# Mutating a Minibinder Against a DUF1857 Protein

The target was a DUF1857 domain-containing protein from Pseudohongiella. Its site combined a helical face with neighboring strands and loops, offering hydrophobic side chains interspersed with polar and charged ones.

Target sequence: MEFEHIIEVNDLSNPDMLALSREVLWQGLVYRASYPDHFNPALSCRLEPGTENRFVRCIDVGELQLRDEVTLVPMQEIHTLIDGRTQAMHAESVTSIDEPEPGRLFVRFRYRRDAIAVEGGLNANDYLKEAYRQQDLEAIKTIREMAANKQLSGNSGH

Starting binder, 63 residues: MTEKEKFSAAARELNRKVEKPDLEFLMIVFAGIIQRAYKNNDDTNFGLFAIALDEVYKERKAQ

In silico complex, binder last:
Amino acid sequence: MEFEHIIEVNDLSNPDMLALSREVLWQGLVYRASYPDHFNPALSCRLEPGTENRFVRCIDVGELQLRDEVTLVPMQEIHTLIDGRTQAMHAESVTSIDEPEPGRLFVRFRYRRDAIAVEGGLNANDYLKEAYRQQDLEAIKTIREMAANKQLSGNSGH
Amino acid sequence: MTEKEKFSAAARELNRKVEKPDLEFLMIVFAGIIQRAYKNNDDTNFGLFAIALDEVYKERKAQ
């Protein structure tokens, strides 16, 4: 299945909302990609050494172990790949920053994965899409909170 | 049959048809939703599905 959604990070019509810079938003997205277990209580994650823009996340949940290849396009996109040719499932994602006007920031999340093999009236794949949306919304909320607490500008070195 | 009972029945059918790797992946995506559903007594169809999924996962894990 393939789907996408967009989250508005800055609402320039709301002067009471903290507006993030593209740089701070990027650092938050990279932090999430590097430490997904800080955003998701169900998994543990270990990073394999790589280059600054390409690394592997080894993700564990229950008995499932996944190798997730991460590619960074600095200040623009984060790509992930779980290669189904060698693993239990195939999953791809692209997280990108859209800035149609200066300071008006959106994050676009695009997903492609194998559909859950379920039939009949059960909406498991529709609920899965909704769960992705909510998880990403919570991640953006967390990044905004980290920015408000000045945790991103000082932690760019991990 | 209540809405909760309908989702519990649907979740048991999901348990029979979904392979273990897919079930475990659903727990990755749904973990935060499950926590909030219990905390808030979420009775929406989405919240009830999340709770039913958690019950199915715990049942399979105990086997």

The binder's second helix made most of the contacts, flanked by its first and third. All structures were predicted, and all binding outcomes were computed from them rather than measured. Each mutant was compared with the parent, the best design so far, and its mutations were carried forward only if it ranked higher.

## 1. L26V and F30Y

The L26V/F30Y mutant looked like a far worse binder than the parent in prediction. Binder Leu26 had touched target Leu128, while Phe30 lay against target Tyr127, Leu128 and Ala131. No reliable pose emerged; a shorter side chain and an added hydroxyl may both have suited this hydrophobic patch poorly.

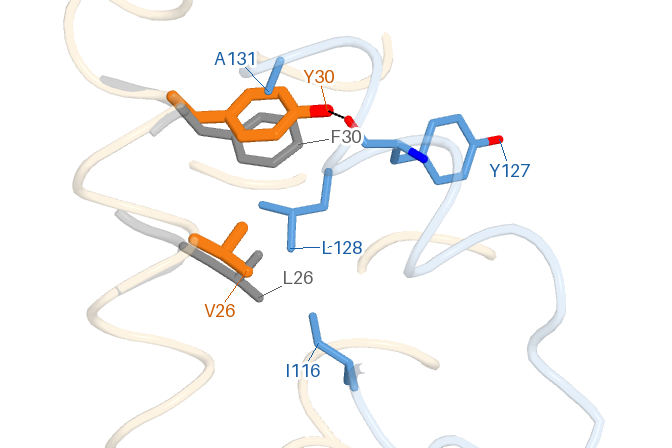
L26V and F30Y near target Tyr127, Leu128 and Ala131, with old side chains gray, new ones orange and target residues blue. In every panel, a dashed line is a polar contact in that particular model; only those that persist from model to model count as bonds in the text.

## 2. V29G and F46A

Probably, V29G and F46A left the binder holding the target less tightly. Glycine gave up valine's packing against target Leu128, Ala131 and Tyr132, though its backbone hydrogen-bonded to Gln135. Alanine reached only target Glu130, where phenylalanine had also covered Tyr127, Ala131 and Gln134. The lost hydrophobic surface likely outweighed the new bond.

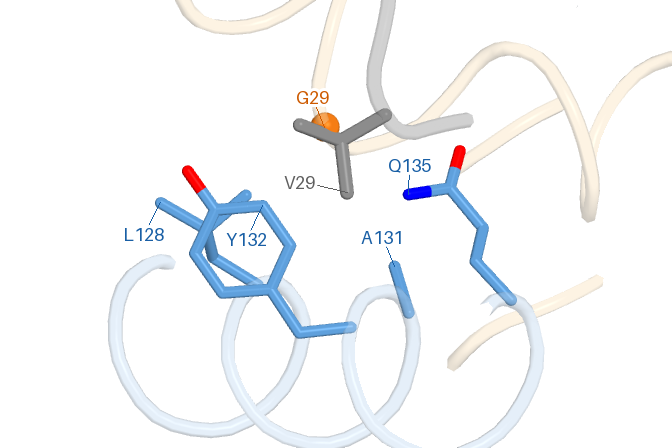
V29G beside target Leu128, Ala131, Tyr132 and Gln135.

## 3. F7Y and P21D

The F7Y/P21D mutant was predicted to bind less strongly. Binder Phe7 had rested on target Tyr127, but tyrosine merely grazed Leu122. Aspartate kept proline's contact with target Ala88 and added Leu64, placing a charge beside nonpolar groups, which may have been costly.

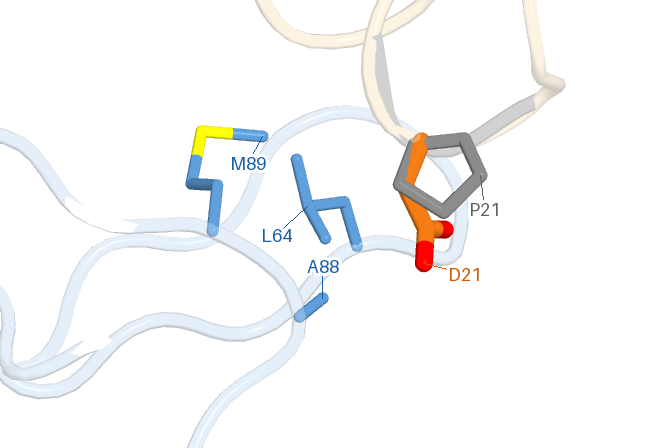
P21D near target Leu64, Ala88 and Met89.

## 4. K17L and F25E

With K17L and F25E, predicted binding weakened sharply. Binder Lys17 had only brushed target Ala117, whereas Phe25 sat against target Met89, Arg113 and Tyr132. The mutant could not be placed reliably, plausibly because a carboxylate is expensive to bury where an aromatic ring had been.

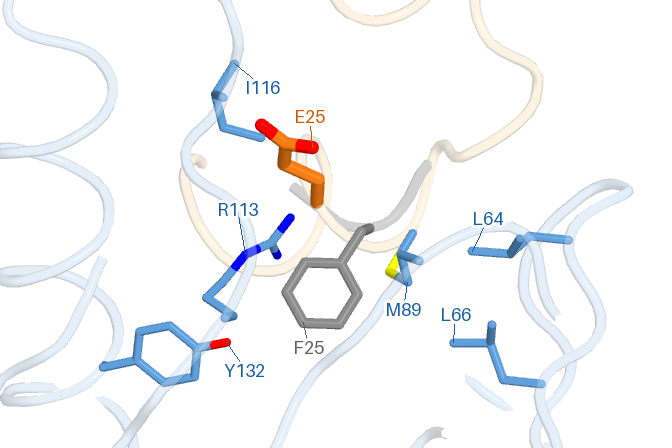
F25E laid onto the parent's pose, near target Met89, Arg113 and Tyr132.

## 5. P21E and K39E

When P21E and K39E went into the binder, predicted affinity fell. Like aspartate before it, Glu21 met target Leu64 as well as Ala88, again setting an acid against nonpolar neighbors. Binder position 39 had no lasting contact either way, but contacts with target Val118, Ile116 and Glu63 were lost elsewhere.

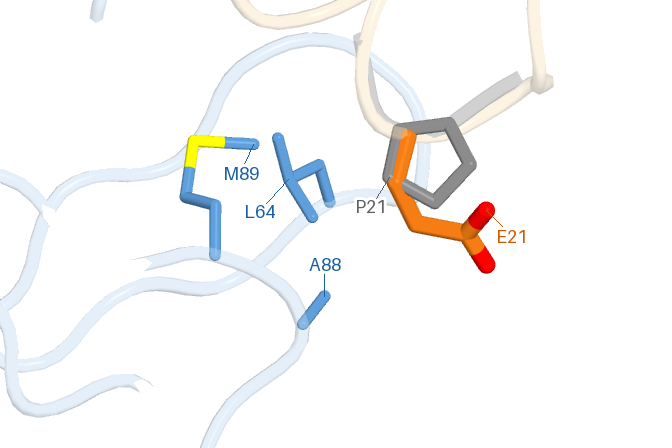
P21E near target Leu64, Ala88 and Met89.

## 6. E24G and F25V

The E24G/F25V mutant looked, in the model, like a much poorer binder. Binder Glu24 had hydrogen-bonded to the backbone of target Glu63 and Leu64. Glycine has no side chain to do this, and valine is much smaller than the neighboring ring it replaced. Together these losses may explain why no dependable pose was found.

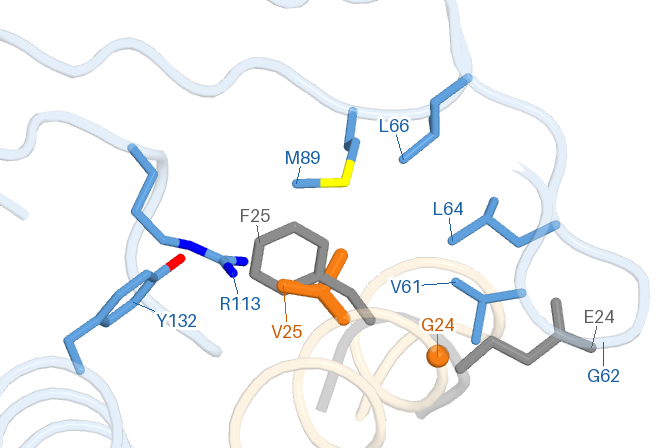
E24G and F25V near target Leu64, Met89, Arg113 and Tyr132.

## 7. F25V and A31L

By prediction, F25V and A31L left the binder far less tightly bound. Valine retained target Met89 but not Arg113 or Tyr132, suggesting it was too small. Leucine touched target Ala42 without alanine's additional contact to Pro41. The salt bridge from binder Asp22 to target Arg113 also disappeared.

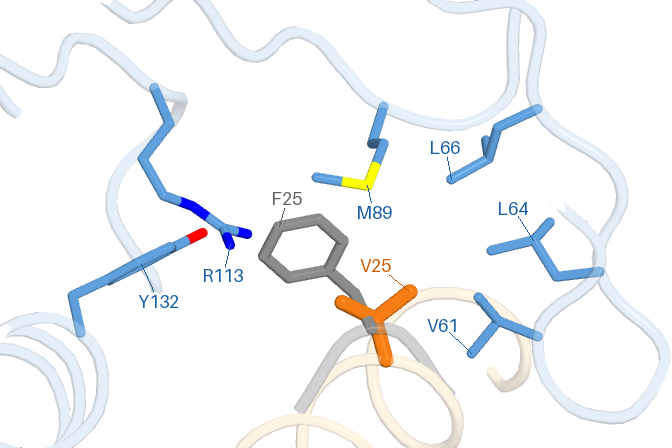
F25V among target Met89, Arg113 and Tyr132.

## 8. A10S, L26V and R36K

The A10S/L26V/R36K mutant was expected to bind less strongly. Ser10 and Val26 kept their predecessors' target partners, Leu122 and Leu128, and Lys36 turned arginine's contact with target Glu138 into a salt bridge. However, binder Glu24 lost its hold on target Glu63. Valine's compatibility with a bound pose here hinted that F30Y had contributed to the first mutant's trouble.

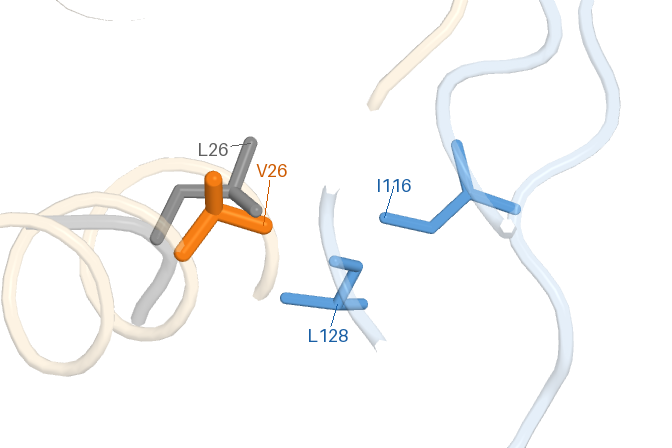
L26V beside target Ile116 and Leu128.

## 9. E24D and F49A

With E24D and F49A, modelled binding dropped steeply, and the pose was uncertain. Aspartate kept glutamate's charge but may have been too short to reach the target backbone. Alanine removed a ring that had covered target Leu122, Ala124 and Tyr127. Either could have been responsible.

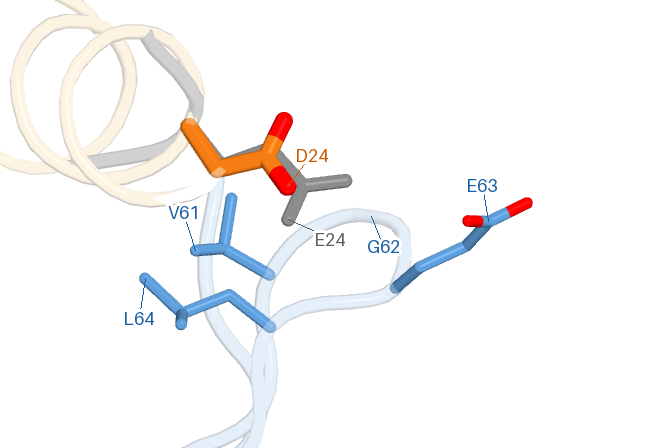
E24D beside target Val61, Gly62, Glu63 and Leu64.

## 10. F7I, L26E and R36M

When F7I, L26E and R36M were introduced, computed affinity fell greatly. The mutations removed a ring from beside target Tyr127, put an acid where leucine had met target Leu128, and took away a positive charge near target Glu138. Each was a plausible penalty, but no trustworthy pose was available to inspect.

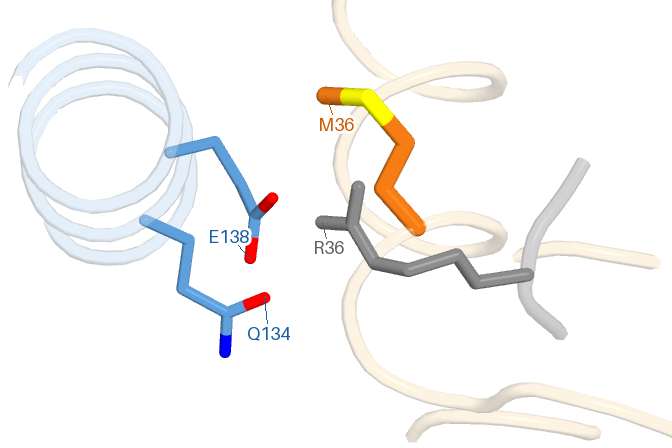
R36M laid onto the parent's pose, near target Gln134 and Glu138.

## 11. F7L, A31G and R36N

The F7L/A31G/R36N mutant looked like a worse binder in prediction. Firm contacts became glancing ones: position 7 with target Tyr127, position 31 with Pro41 and Ala42, and position 36 with Glu138. The smaller replacements apparently lacked the reach of the originals.

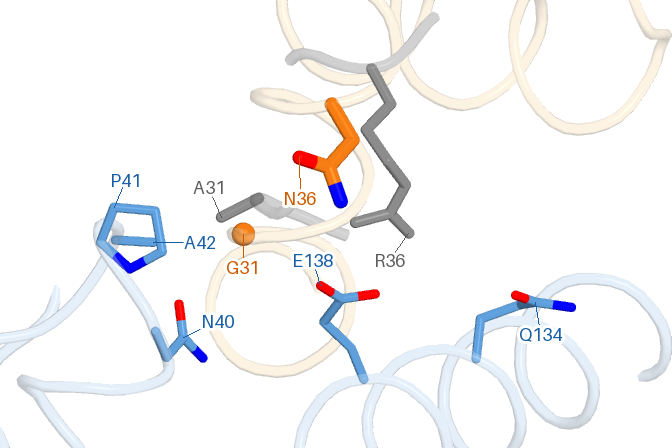
A31G and R36N near target Pro41, Ala42 and Glu138.

## 12. V18M and A31E

V18M and A31E probably loosened the binder's predicted grip. Methionine lost valine's contact with target Ile116. Glutamate remained against target Pro41 and Ala42, which offered no countercharge, and binder Glu24 lost its hydrogen bonds to the target backbone.

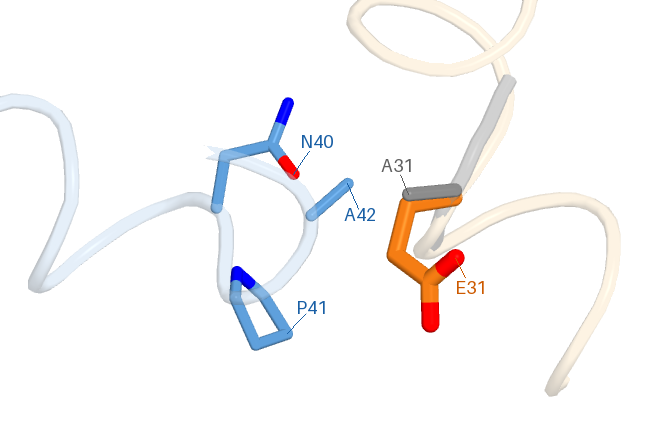
A31E beside target Asn40, Pro41 and Ala42.

## 13. K17R, V18E and F30W

The K17R/V18E/F30W mutant was predicted to bind far less strongly. Arginine improved on lysine's light touch with a hydrogen bond to the backbone of target Ala117. But Glu18 left target Ile116, and Trp30 kept Tyr127 and Ala131 while losing Leu128. Binder Glu13 also approached target Glu119, a likely repulsion.

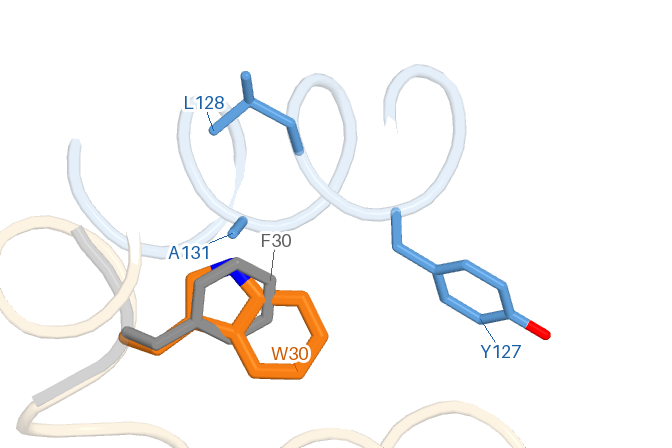
F30W against target Tyr127, Leu128 and Ala131.

## 14. E24R, I28P and I33L

With E24R, I28P and I33L, predicted binding weakened drastically, leaving no credible pose. Binder Ile28 had touched target Val61 and made backbone hydrogen bonds to Asn40 and Gln135; proline may have distorted this central helix. Arginine also reversed the charge that had faced the target backbone, and leucine reshaped a side chain beside target Ala131.

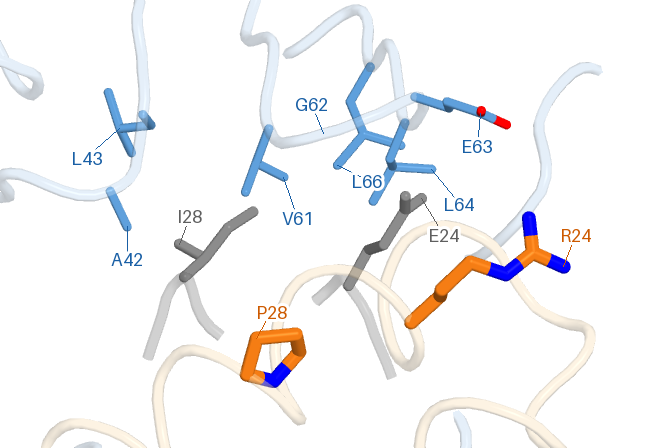
E24R and I28P laid onto the parent's pose, near target Val61, Glu63 and Leu64.

## 15. L14I, E24Q and F46H

When L14I, E24Q and F46H went in, expected affinity fell sharply and the binder's placement was unresolved. Binder Leu14 had touched target Val118, and isoleucine changed its branching. Neutral glutamine may have accepted backbone hydrogen bonds less well than glutamate, while histidine offered a smaller, more polar ring to target Tyr127 and Ala131.

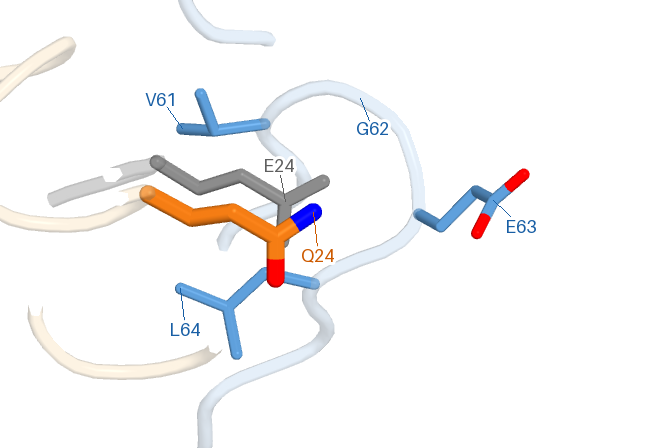
E24Q beside target Gly62, Glu63 and Leu64.

## 16. E24Y and F46E

The E24Y/F46E mutant was modelled as a worse binder. Tyrosine still lay against target Glu63 and Leu64, but without the backbone hydrogen bonds. Glu46 kept target Tyr127 and Glu130 while losing Ala131 and Gln134, and its charge probably suited Glu130 poorly.

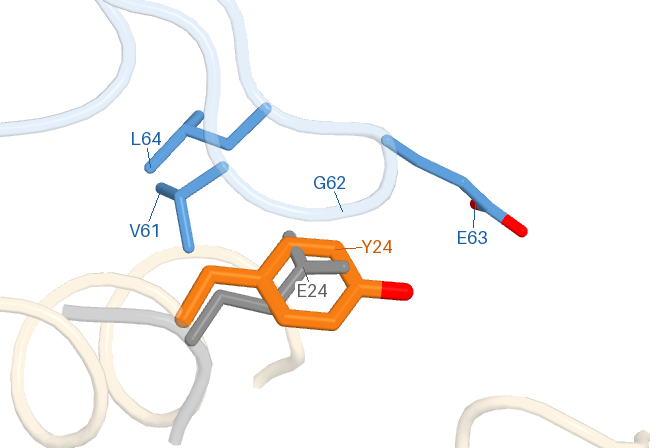
E24Y beside target Gly62, Glu63 and Leu64.

## 17. N15L, N45L and D54H

N15L, N45L and D54H left the binder far more tightly bound in prediction, and this mutant became the parent. Binder positions 15 and 54 had no lasting target contact before or after, and position 45 still only skimmed target Tyr127. Elsewhere, binder Glu24 gained target Gly62 and binder Ile33 gained Gln134. These contacts hardly explained the gain; leucine's preference for helices may have steadied the fold.

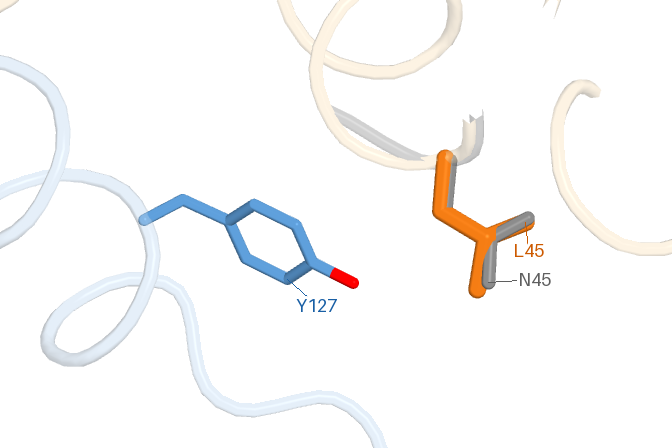
N45L near target Tyr127.

## 18. E13K and Y38K

The E13K/Y38K mutant was predicted to bind more strongly and became the new parent. Neither position held a steady target contact, before or after. Binder Phe25 gained target Ile82, Ala91 and Leu128, although binder Lys20 lost its salt bridge to target Glu63. The added positive charge may have complemented the acidic target, but this was only an inference.

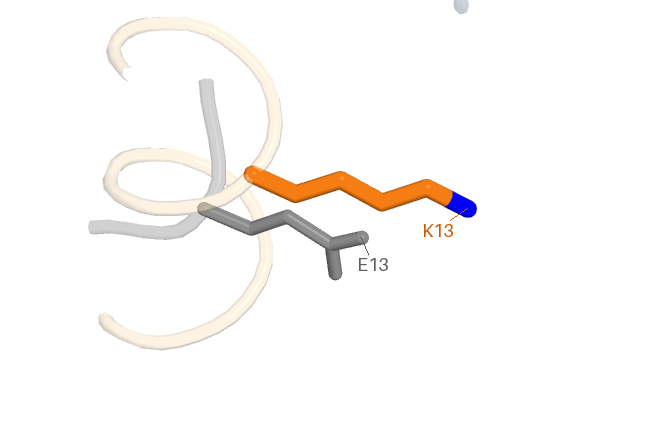
E13K, with no target residue close enough to be drawn.

## 19. K17M, E24R and F46Y

With K17M, E24R and F46Y, computed binding weakened greatly, so the parent was kept. Methionine still touched target Glu119 but could not form the salt bridge that Lys17 made in this parent. Arginine, like glutamate, rested on target Leu64. Tyr46 kept target Glu130, Ala131 and Gln134 but lost Tyr127.

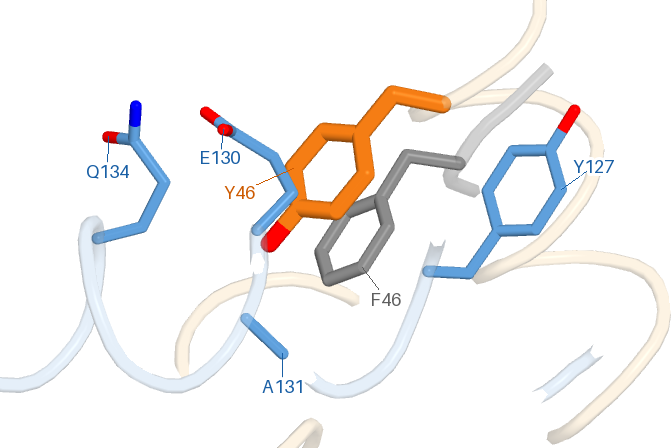
F46Y near target Tyr127, Glu130, Ala131 and Gln134.

## What the target favored

The best design was mutant 18, carrying E13K, N15L, Y38K, N45L and D54H. It had a confidently modelled interface and was predicted to bind far better than the start.

Final binder: MTEKEKFSAAARKLLRKVEKPDLEFLMIVFAGIIQRAKKNNDDTLFGLFAIALHEVYKERKAQ

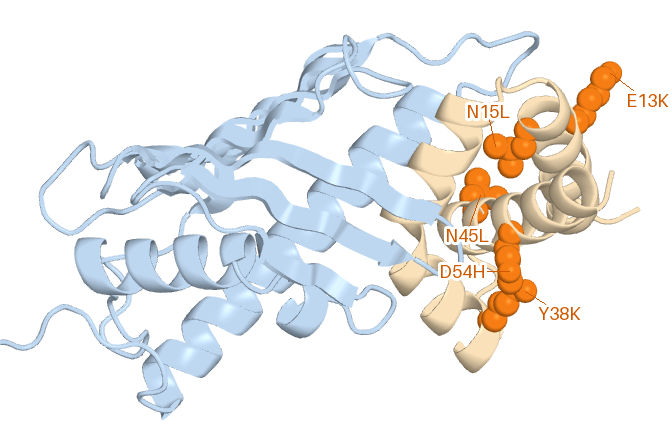
The final complex, with the target pale blue, the binder pale orange and side chains differing from the start as orange spheres.

Because mutations always came in groups, preferences at single positions remained inferences. The predictions favored a hydrophobic second helix: binder Phe25 against target Met89 and Arg113, Ile28 against Val61 and Leu64, and Leu26, Val29 and Phe30 around Leu128. Binder Phe7, Phe46 and Phe49 supplied rings around target Tyr127, Val18 met Ile116, and position 31 seemed best left as alanine.

Around this core, the predictions favored binder Lys17, Asp22 and Arg36 paired with target Glu119, Arg113 and Glu138. Every mutant replacing binder Glu24 ranked lower, although its backbone hydrogen bonds were absent from the final model. The predictions argued against shrinking the core side chains, placing acids beside nonpolar target residues, or putting proline in the middle of the second helix. The gains came from keeping the contact residues and changing positions that scarcely met the target.